# Designing a nanobody against a PadR domain protein

Our target was the transcription regulator PadR N-terminal domain-containing protein from a Planctomycetota bacterium.

Target sequence: MNLQPLVLALLEGGPLYGYLIAQRARKKAGLKWEEGTLYPLLHKMERGGLVRSEWREAPGERRRKYYALTRSGHAALAGARTDWREQVKAVSRILLGGRHADAR

Starting nanobody, numbered sequentially: QVQLQESGGGSVQAGGSLRLSCVASGSISRIQATDWYRQAPGKQRELVAGIDSDGRTMYGDFVKGRFTISRDNAKNTVYLQMDSLKPEDTAVYYCAAIVLGRGYILTDYWGHGTQVTVSS

Here is the predicted structure of the unmutated complex.
Amino acid sequence: MNLQPLVLALLEGGPLYGYLIAQRARKKAGLKWEEGTLYPLLHKMERGGLVRSEWREAPGERRRKYYALTRSGHAALAGARTDWREQVKAVSRILLGGRHADAR
Amino acid sequence: QVQLQESGGGSVQAGGSLRLSCVASGSISRIQATDWYRQAPGKQRELVAGIDSDGRTMYGDFVKGRFTISRDNAKNTVYLQMDSLKPEDTAVYYCAAIVLGRGYILTDYWGHGTQVTVSS
């Protein structure tokens, strides 16, 4: 499963650091993302221009790296949602015998 | 699809210099960033330097100003100038490109690597 669209969606509401991204994936969908999977993906997404990071410091705590969507990140999220809707429609025609495809 | 070819590796004495080249071909207009990594025997691959499409650069902490990454867009080539080389810089150096594919999905492409050996 490609996790990029899910990370984009989790960042739609504003900047988050890696631990919070993983925590929200678990809370919303029961997905368990290991640090060895999530952080390399975040690095690639930043190198690819879909997110930008900024170091932020909380009082009494070490700095944390927050990630936010760029303009391209928002475009990628919109495209991913469209692709998912089309995929669901197409799969439903075969898997469900076309019953849900007519419901649109 | 993107192909990457590294060159410029070799053997040098400590304190010497080398310039690595990474030539890209194929769907190169979709490249968002090009990075150099290195891997010594028995060690994990580590980032050496990177340059994105905006020209922003980054360096691994161990570089300490000794290496410089640059890009020549006319030649589709990214360079790594390596100065003040140390024996611990001995490794295979890999070029990697982050490419924006269909649907805004990012894909990595890697070269085959070039050996750098630094003698004490």
């Amino acid at each position: 499963m490609n996790l990029q669209p899910l990370v984009l969606a989790l960042l739609e509401g504003g900047p988050l650091y890696g631990y919070l991204i993983a925590q929200r994936a678990r809370k919303k969908a029961g997905l368990k993302w290991e640090e060895g999977t999530l952080y390399p993906l975040l690095h690639k997404m930043e190198r690819g221009g879909l997110v930008r990071s900024e170091w932020r410091e909380a009082p009494g705590e070490r700095r944390r790296k927050y990630y936010a969507l760029t303009r391209s990140g928002h475009a990628a999220l919109a495209g991913a949602r469209t692709d998912w809707r089309e995929q669901v429609k197409a799969v439903s025609r075969i898997l469900l015998g076309g019953r849900h495809a007519d419901a649109r | 699809q993107v192909q990457l070819q590294e060159s410029g590796g070799g053997s040098v004495q400590a304190g010497g210099s080398l310039r690595l080249s990474c030539v890209a071909s194929g769907s190169i207009s979709r490249i968002q960033a090009t990075d150099w990594y290195r891997q010594a025997p028995g060690k994990q691959r580590e980032l050496v330097a990177g340059i994105d499409s905006d020209g922003r650069t980054m360096y691994g902490d161990f570089v300490k100003g000794r290496f410089t990454i640059s890009r020549d867009n006319a030649k589709n080539t990214v360079y790594l100038q390596m100065d003040s080389l140390k024996p611990e810089d001995t490794a295979v150096y890999y070029c990697a490109a982050i490419v924006l594919g269909r649907g805004y999905i990012l894909t990595d492409y890697w070269g085959h690597g070039t050996q750098v050996t630094v003698s004490s």

Every structure and binding outcome you will meet here was computed, and none was checked by experiment.

## 1. D35K+I105Q

We began with two binder residues: D35 in CDR1, which formed a salt bridge with target R47, and I105 in CDR3, which brushed target N2 and Q4. For D35K+I105Q, predicted binding was far lower. The mutant could not be placed reliably on the target. Lysine facing arginine would turn attraction into repulsion, though I105Q may have contributed. The starting design remained our incumbent, the best so far.

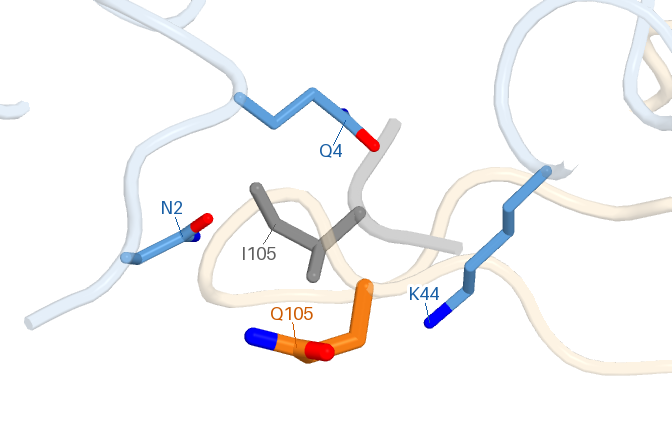
I105Q near target N2, Q4 and K44, with the old side chain gray, the new one orange and target residues blue. Only one of the repeated predictions is pictured each time, with dashes for its possible hydrogen bonds; only those that persist from model to model count as bonds in the text.

## 2. G103R+Y104V

In CDR3, G103 grazed target D83, while Y104 lay against target A75 and A76 and hydrogen-bonded through its backbone to Q4. I'd call G103R+Y104V a heavy loser for predicted binding. No trustworthy complex emerged, so contacts cannot tell us why. Arginine near aspartate looks attractive, but replacing glycine also restricts a loop.

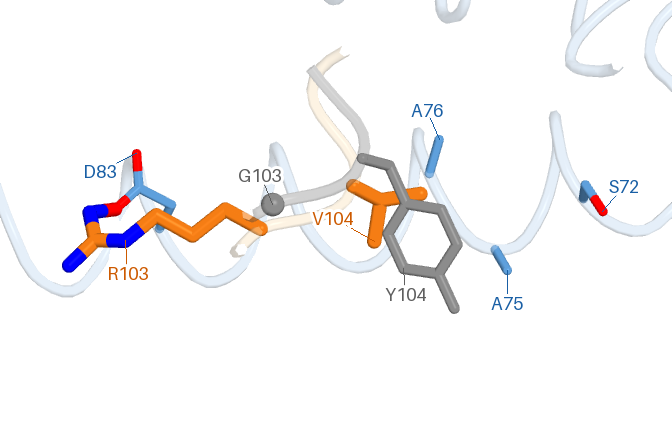
G103R+Y104V with target S72, A75, A76 and D83.

## 3. Q32R

Over in CDR1, Q32 rested on target G48. When Q32R was introduced, the modelled complex was tighter, and this mutant became the incumbent. Arginine kept the G48 contact, and binder I105 now reached target P5. No new salt bridge appeared, so my inference is that the binder settled into a better fit.

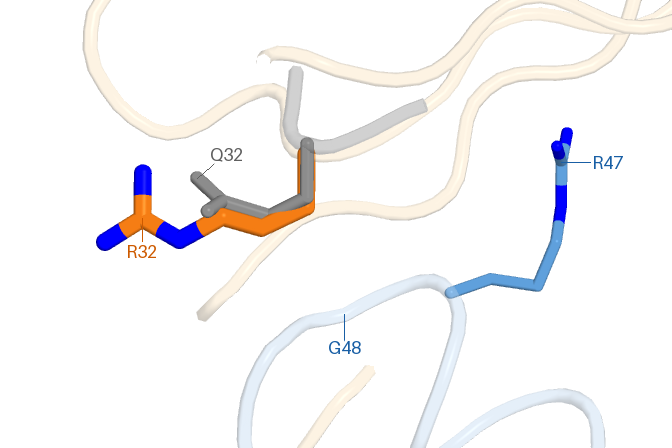
Q32R beside target R47 and G48.

## 4. Y104V

Now take Y104V alone. In the incumbent, the tyrosine touched target A76 and made its backbone hydrogen bond to Q4. The Y104V mutant was predicted to engage the target less strongly than the incumbent did. Both contacts survived, and binder I105 gained one with Q4, so contacts do not explain the decline. Valine branches close to the backbone, which may have suited this loop poorly.

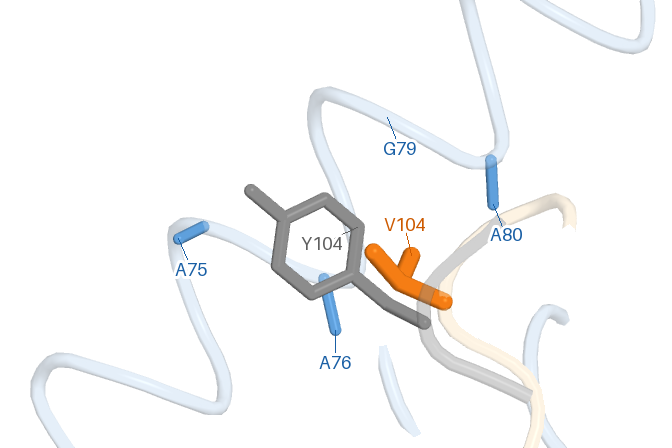
Y104V facing target A75, A76, G79 and A80.

## 5. R32H+I98Q

Binder R32 sat on target G48, and I98 in CDR3 leaned against target K44 and R47. For R32H+I98Q, computed binding was much lower, and the binder's position became uncertain. Lysine and arginine have hydrocarbon stems that isoleucine can cover, and polar glutamine may do that poorly. But we had also given up the helpful R32, so either substitution could be responsible.

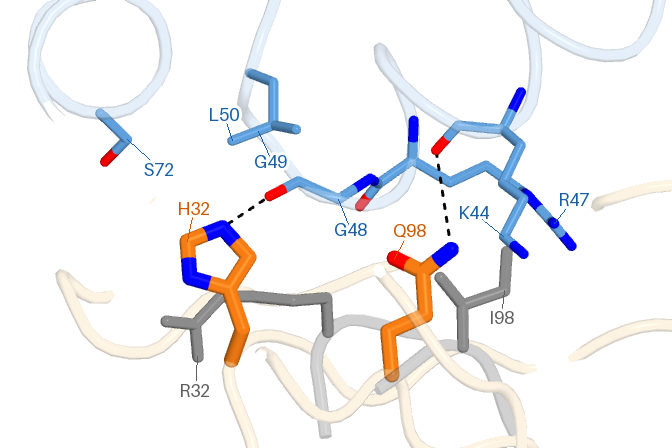
R32H+I98Q among target K44, R47, G48, G49, L50 and S72.

## 6. D108E

Toward the end of CDR3, D108 made a salt bridge with target K44. I'd call D108E a loser for predicted binding. Glutamate still touched K44, but the bridge was gone, and binder R56 came close to the like-charged target R52. Notice that the charge was unchanged: one extra methylene apparently put it in the wrong place.

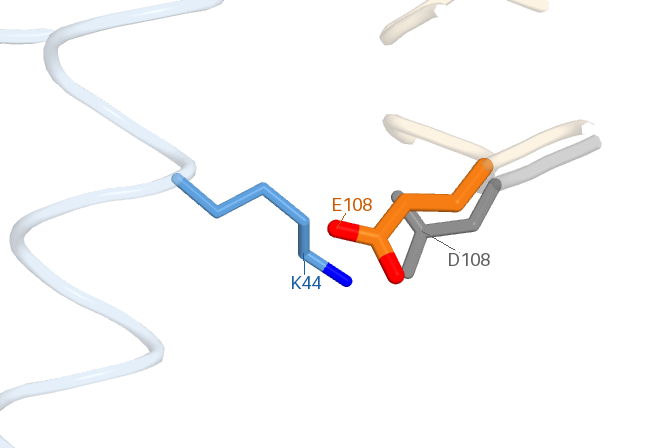
D108E beside target K44.

## 7. T34L+D35E

Both CDR1 residues faced target R47, T34 only marginally and D35 through its salt bridge. When T34L+D35E was introduced, the modelled complex was weaker. Leucine made no lasting contact, while glutamate kept the bridge. However, binder A33 lost R47, I98 lost target K44, and binder R56 approached target R52, although I105 gained target Q4. The larger side chains may have nudged their neighbours out of place.

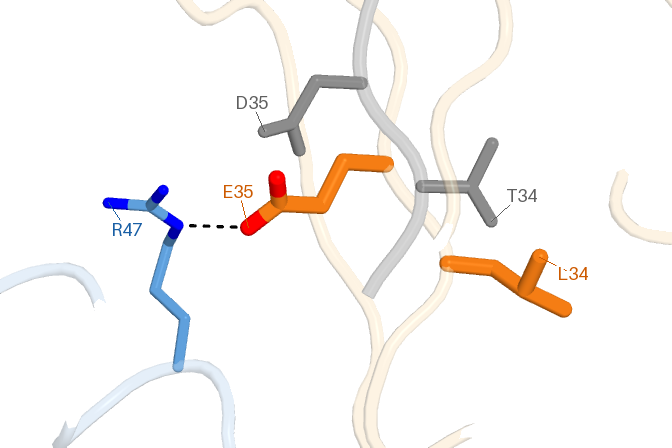
T34L+D35E beside target R47.

## 8. T34I+L106N

Alongside T34, with its faint R47 contact, we changed L106. This CDR3 leucine nestled among target K44, M45, G48 and L50, its backbone hydrogen-bonded to Q4. The T34I+L106N mutant was predicted to engage the target far less strongly than the incumbent did.

Neither new residue held a stable contact, and the binder shifted. Its I105 took over the Q4 bond and the K44 and L50 contacts, while Y104 lost Q4 and A76, and I98 lost K44. That suggests a patch which prefers a hydrophobic occupant, although L106N was not tested alone.

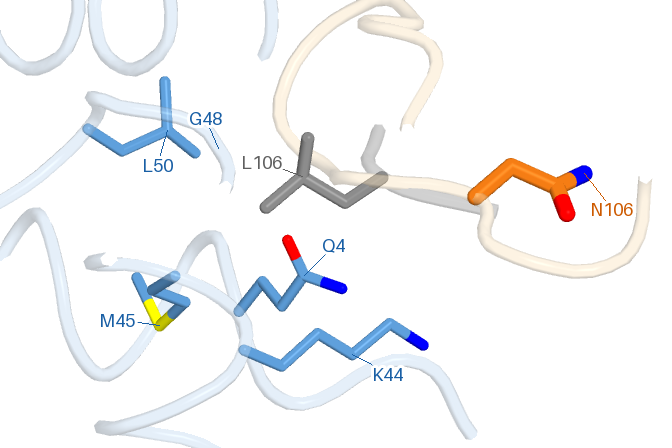
L106N with target Q4, K44, M45, G48 and L50.

## 9. G50D

In CDR2, binder G50 only just reached target R47. For G50D, predicted binding was far lower. Aspartate touched R47 without forming a salt bridge, and binder M58 lost its own contact with that arginine. Probably the glycine had left room that R47 needed. An opposite charge nearby is not automatically useful.

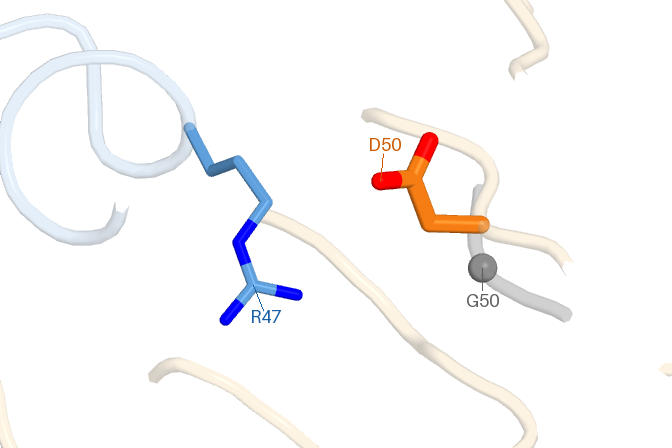
G50D beside target R47.

## 10. M58Q+Y104G

M58 in CDR2 lay against target H43 and R47, while binder Y104 touched target A76 and bonded to Q4. I'd call M58Q+Y104G a winner for predicted binding, and it became the incumbent. Glutamine kept R47 and added a hydrogen bond to H43. Glycine gave up close contact with A76 but retained the backbone bond. The polar partner for histidine, a more flexible CDR3, or both could explain the gain.

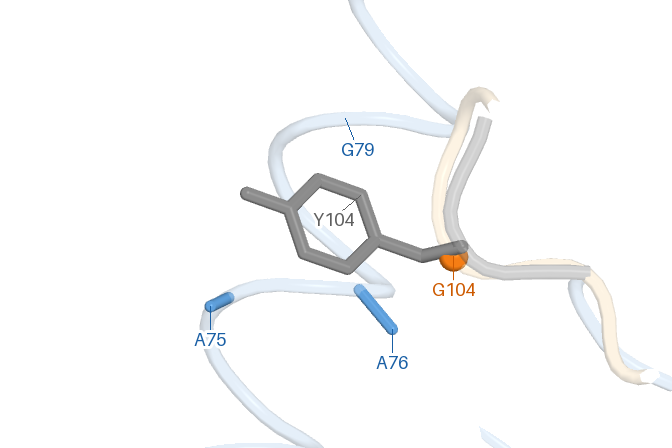
Y104G facing target A75, A76 and G79.

## 11. A33I+G104S

Here were two small binder residues: A33 in CDR1, against target R47, and G104, bonded to target Q4. When A33I+G104S was introduced, the modelled complex was much weaker. Isoleucine reached both R47 and target G48, and serine kept Q4 while touching A76. But binder I98 lost R47, and L106 lost target M45. The added bulk seems to have bought new contacts at the expense of better ones.

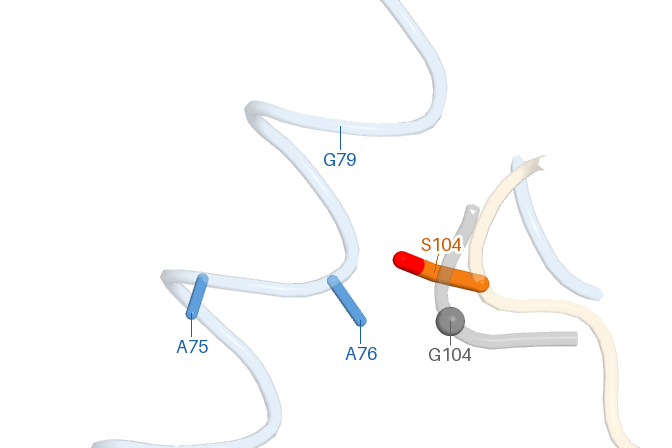
G104S facing target A75, A76 and G79.

## 12. G103I+L106Q

Binder G103 skimmed target A76, G79, A80 and D83. L106 filled its usual patch, with backbone bonds to target Q4 and K44. The G103I+L106Q mutant was predicted to engage the target much less strongly than the incumbent did. Isoleucine met G79 and D83. Glutamine bonded to Q4 and the K44 backbone and touched L50, but lost M45 and G48, while binder G104 lost its Q4 bond. I suspect hydrogen bonds could not replace leucine's hydrophobic fit.

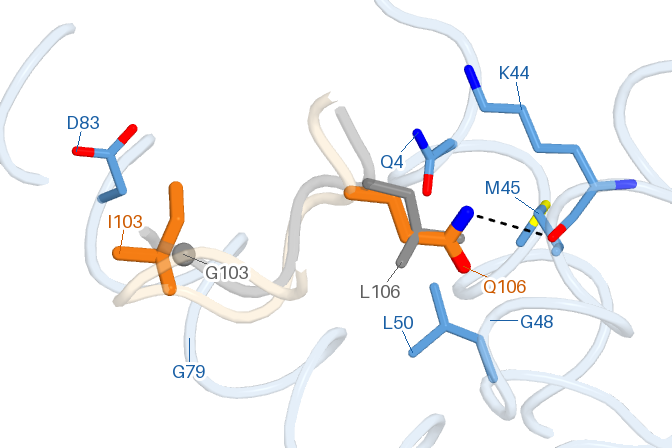
G103I+L106Q with target Q4, K44, M45, G48, L50, G79 and D83.

## 13. R102K+L106Y

In CDR3, R102 had a glancing contact with target D83, and L106 occupied the patch around target M45. For R102K+L106Y, computed binding was far lower, with no dependable arrangement of the complex. Lysine preserved the charge, so my suspicion falls on tyrosine being too large for leucine's space, though the pairing leaves that open.

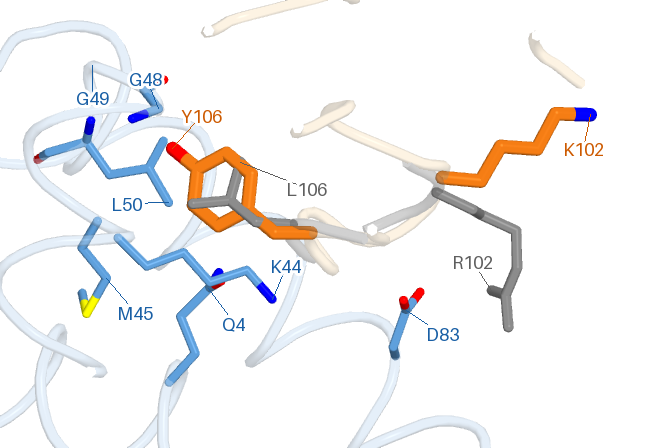
R102K+L106Y, laid onto the earlier design's pose, with target Q4, K44, M45, G48, L50 and D83.

## 14. R32L+L106E

Binder R32 and L106 both touched target G48, with L106 also covering K44, M45 and L50. I'd call R32L+L106E a big loser for predicted binding. Again the binder had no reliable placement. Burying glutamate against methionine and leucine would be costly even with K44 nearby, and losing R32 may have added to the damage.

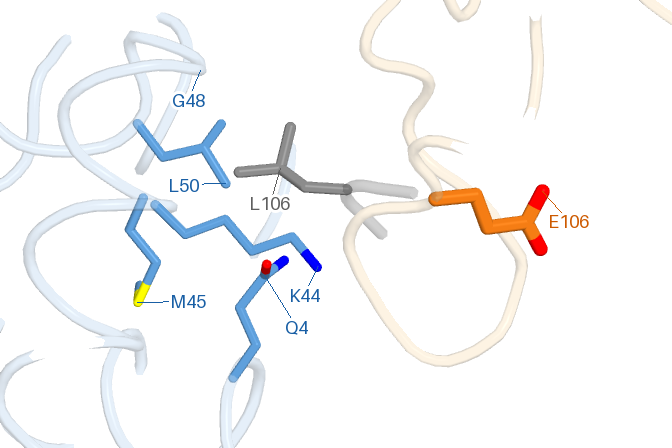
L106E among target Q4, K44, M45, G48 and L50.

## 15. D35W

Next came a lone substitution at binder D35, the salt-bridge partner of target R47. When D35W was introduced, the modelled complex was far weaker. Tryptophan lay against R47 and hydrogen-bonded to its backbone. Binder D108 gained a bridge to R47 and I98 reached target G48, but A33 lost R47, G104 lost target Q4, and I105 lost P5. The bulky ring apparently replaced a well-placed charge and disturbed CDR3 too.

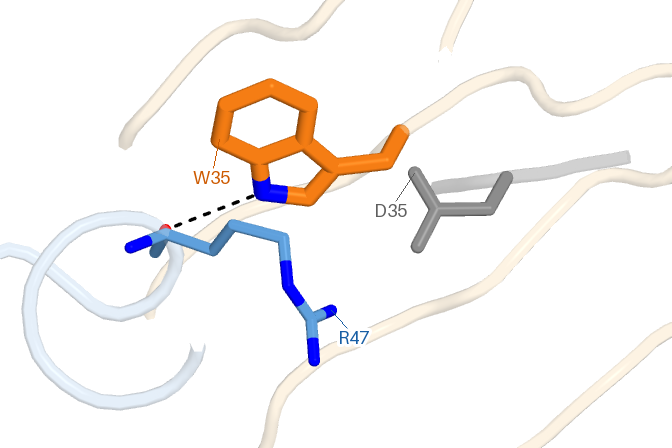
D35W beside target R47.

## 16. I105L

Binder I105 rested on target N2 and P5, near the start of that chain. The I105L mutant was predicted to engage the target about as strongly as the incumbent did. Leucine kept N2 and traded P5 for Q4, seemingly an even exchange between similar hydrophobic side chains. The incumbent stayed.

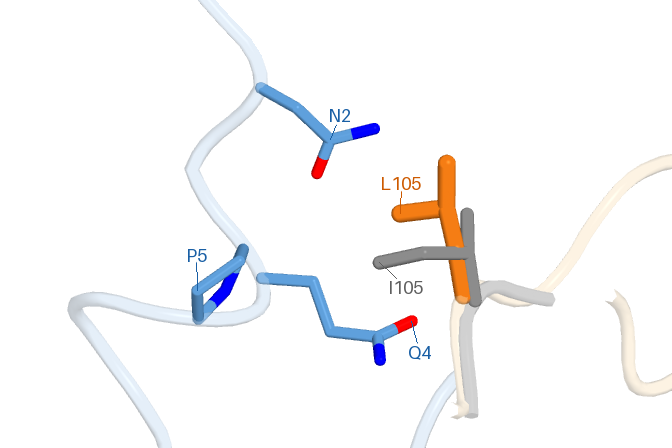
I105L beside target N2, Q4 and P5.

## 17. G103L+I105L

Now pair that substitution, at the N2 and P5 contact, with one at binder G103, which hovered over target A76, G79, A80 and D83. For G103L+I105L, predicted binding was higher, giving us a new incumbent. L103 lay against D83, and L105 against target Q4 and P5, although binder I98 lost target R47 and G104 lost its Q4 bond.

Because I105L alone was neutral, G103L probably supplied the gain, at least in this combination. Leucine may have covered helix surface that glycine left exposed.

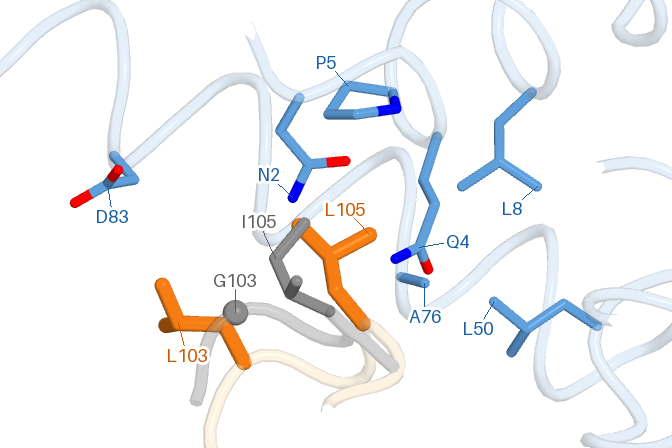
G103L+I105L with target N2, Q4, P5, L8, L50, A76 and D83.

## 18. G104Y+L106G

Binder G104 now lightly touched target L50 and A76, while L106 still held its patch and its Q4 bond. I'd call G104Y+L106G a loser by a wide margin for predicted binding. Tyrosine met target Q4, P5 and A80, while glycine made only a backbone bond to K44. Binder R102 bridged to target D83, L103 reached G79 and I98 regained R47, but L105 lost P5. The gains presumably could not repay the removal of leucine's side chain.

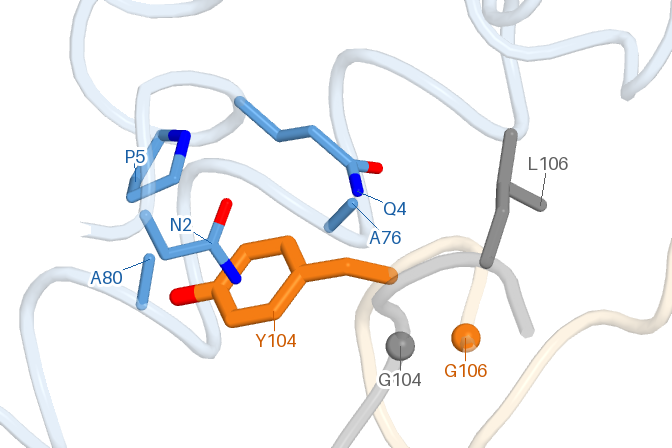
G104Y+L106G, with the old binder laid onto the new pose, near target N2, Q4, P5, A76 and A80.

## 19. G50R+L106I

Binder G50 sat at the fringe of target R47, and L106 among target K44, M45, G48 and L50. When G50R+L106I was introduced, predicted binding was far weaker, and no convincing complex formed. Arginine would bring bulk and like charge toward R47, so we cannot say whether isoleucine alone would have been tolerated.

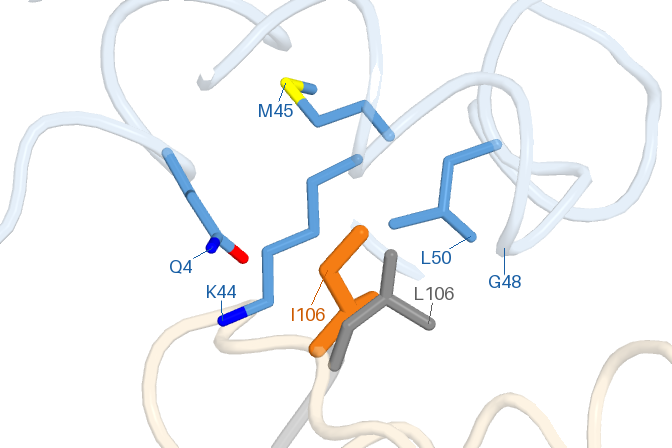
L106I among target Q4, K44, M45, G48 and L50.

## What this target wants

The best design overall was mutant 17, carrying Q32R+M58Q+G103L+Y104G+I105L. Its modelled interface was confident, and its predicted binding far exceeded the starting design's.

Final sequence: QVQLQESGGGSVQAGGSLRLSCVASGSISRIRATDWYRQAPGKQRELVAGIDSDGRTQYGDFVKGRFTISRDNAKNTVYLQMDSLKPEDTAVYYCAAIVLGRLGLLTDYWGHGTQVTVSS

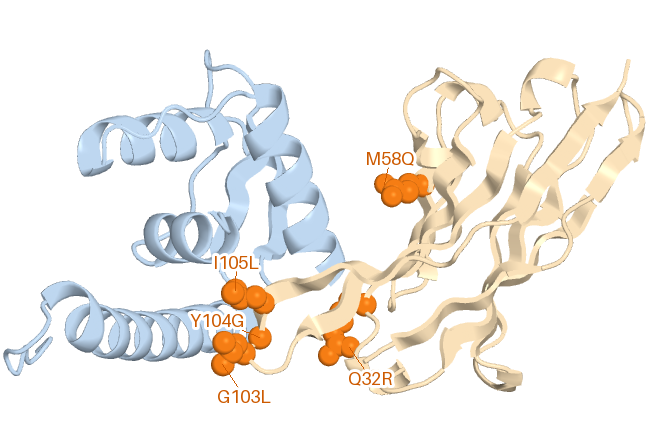
The final complex, with the target pale blue, the binder pale orange and the side chains that differ from the start as orange spheres.

So what should you take away? The predictions favored leucine at binder 106, seated among target K44, M45, G48 and L50 with its backbone bonded to Q4. Every mutant that replaced it fared far worse, though each carried another substitution. They also favored short acidic side chains, binder D35 for target R47 and D108 for target K44.

Around that core, the preferred binder residues were R32 on target G48, hydrophobic I98 on K44, L103 on D83, and L105 on Q4 and P5. Q58, hydrogen-bonded to target H43, and flexible G104 were favored as a pair.

The predictions argued against lengthening either aspartate, putting a positive or bulky residue at binder 35, crowding target R47 from binder 33 or 50, placing valine at 104, or making 106 polar. Above all, they favored keeping the core seated over adding contacts that displaced it.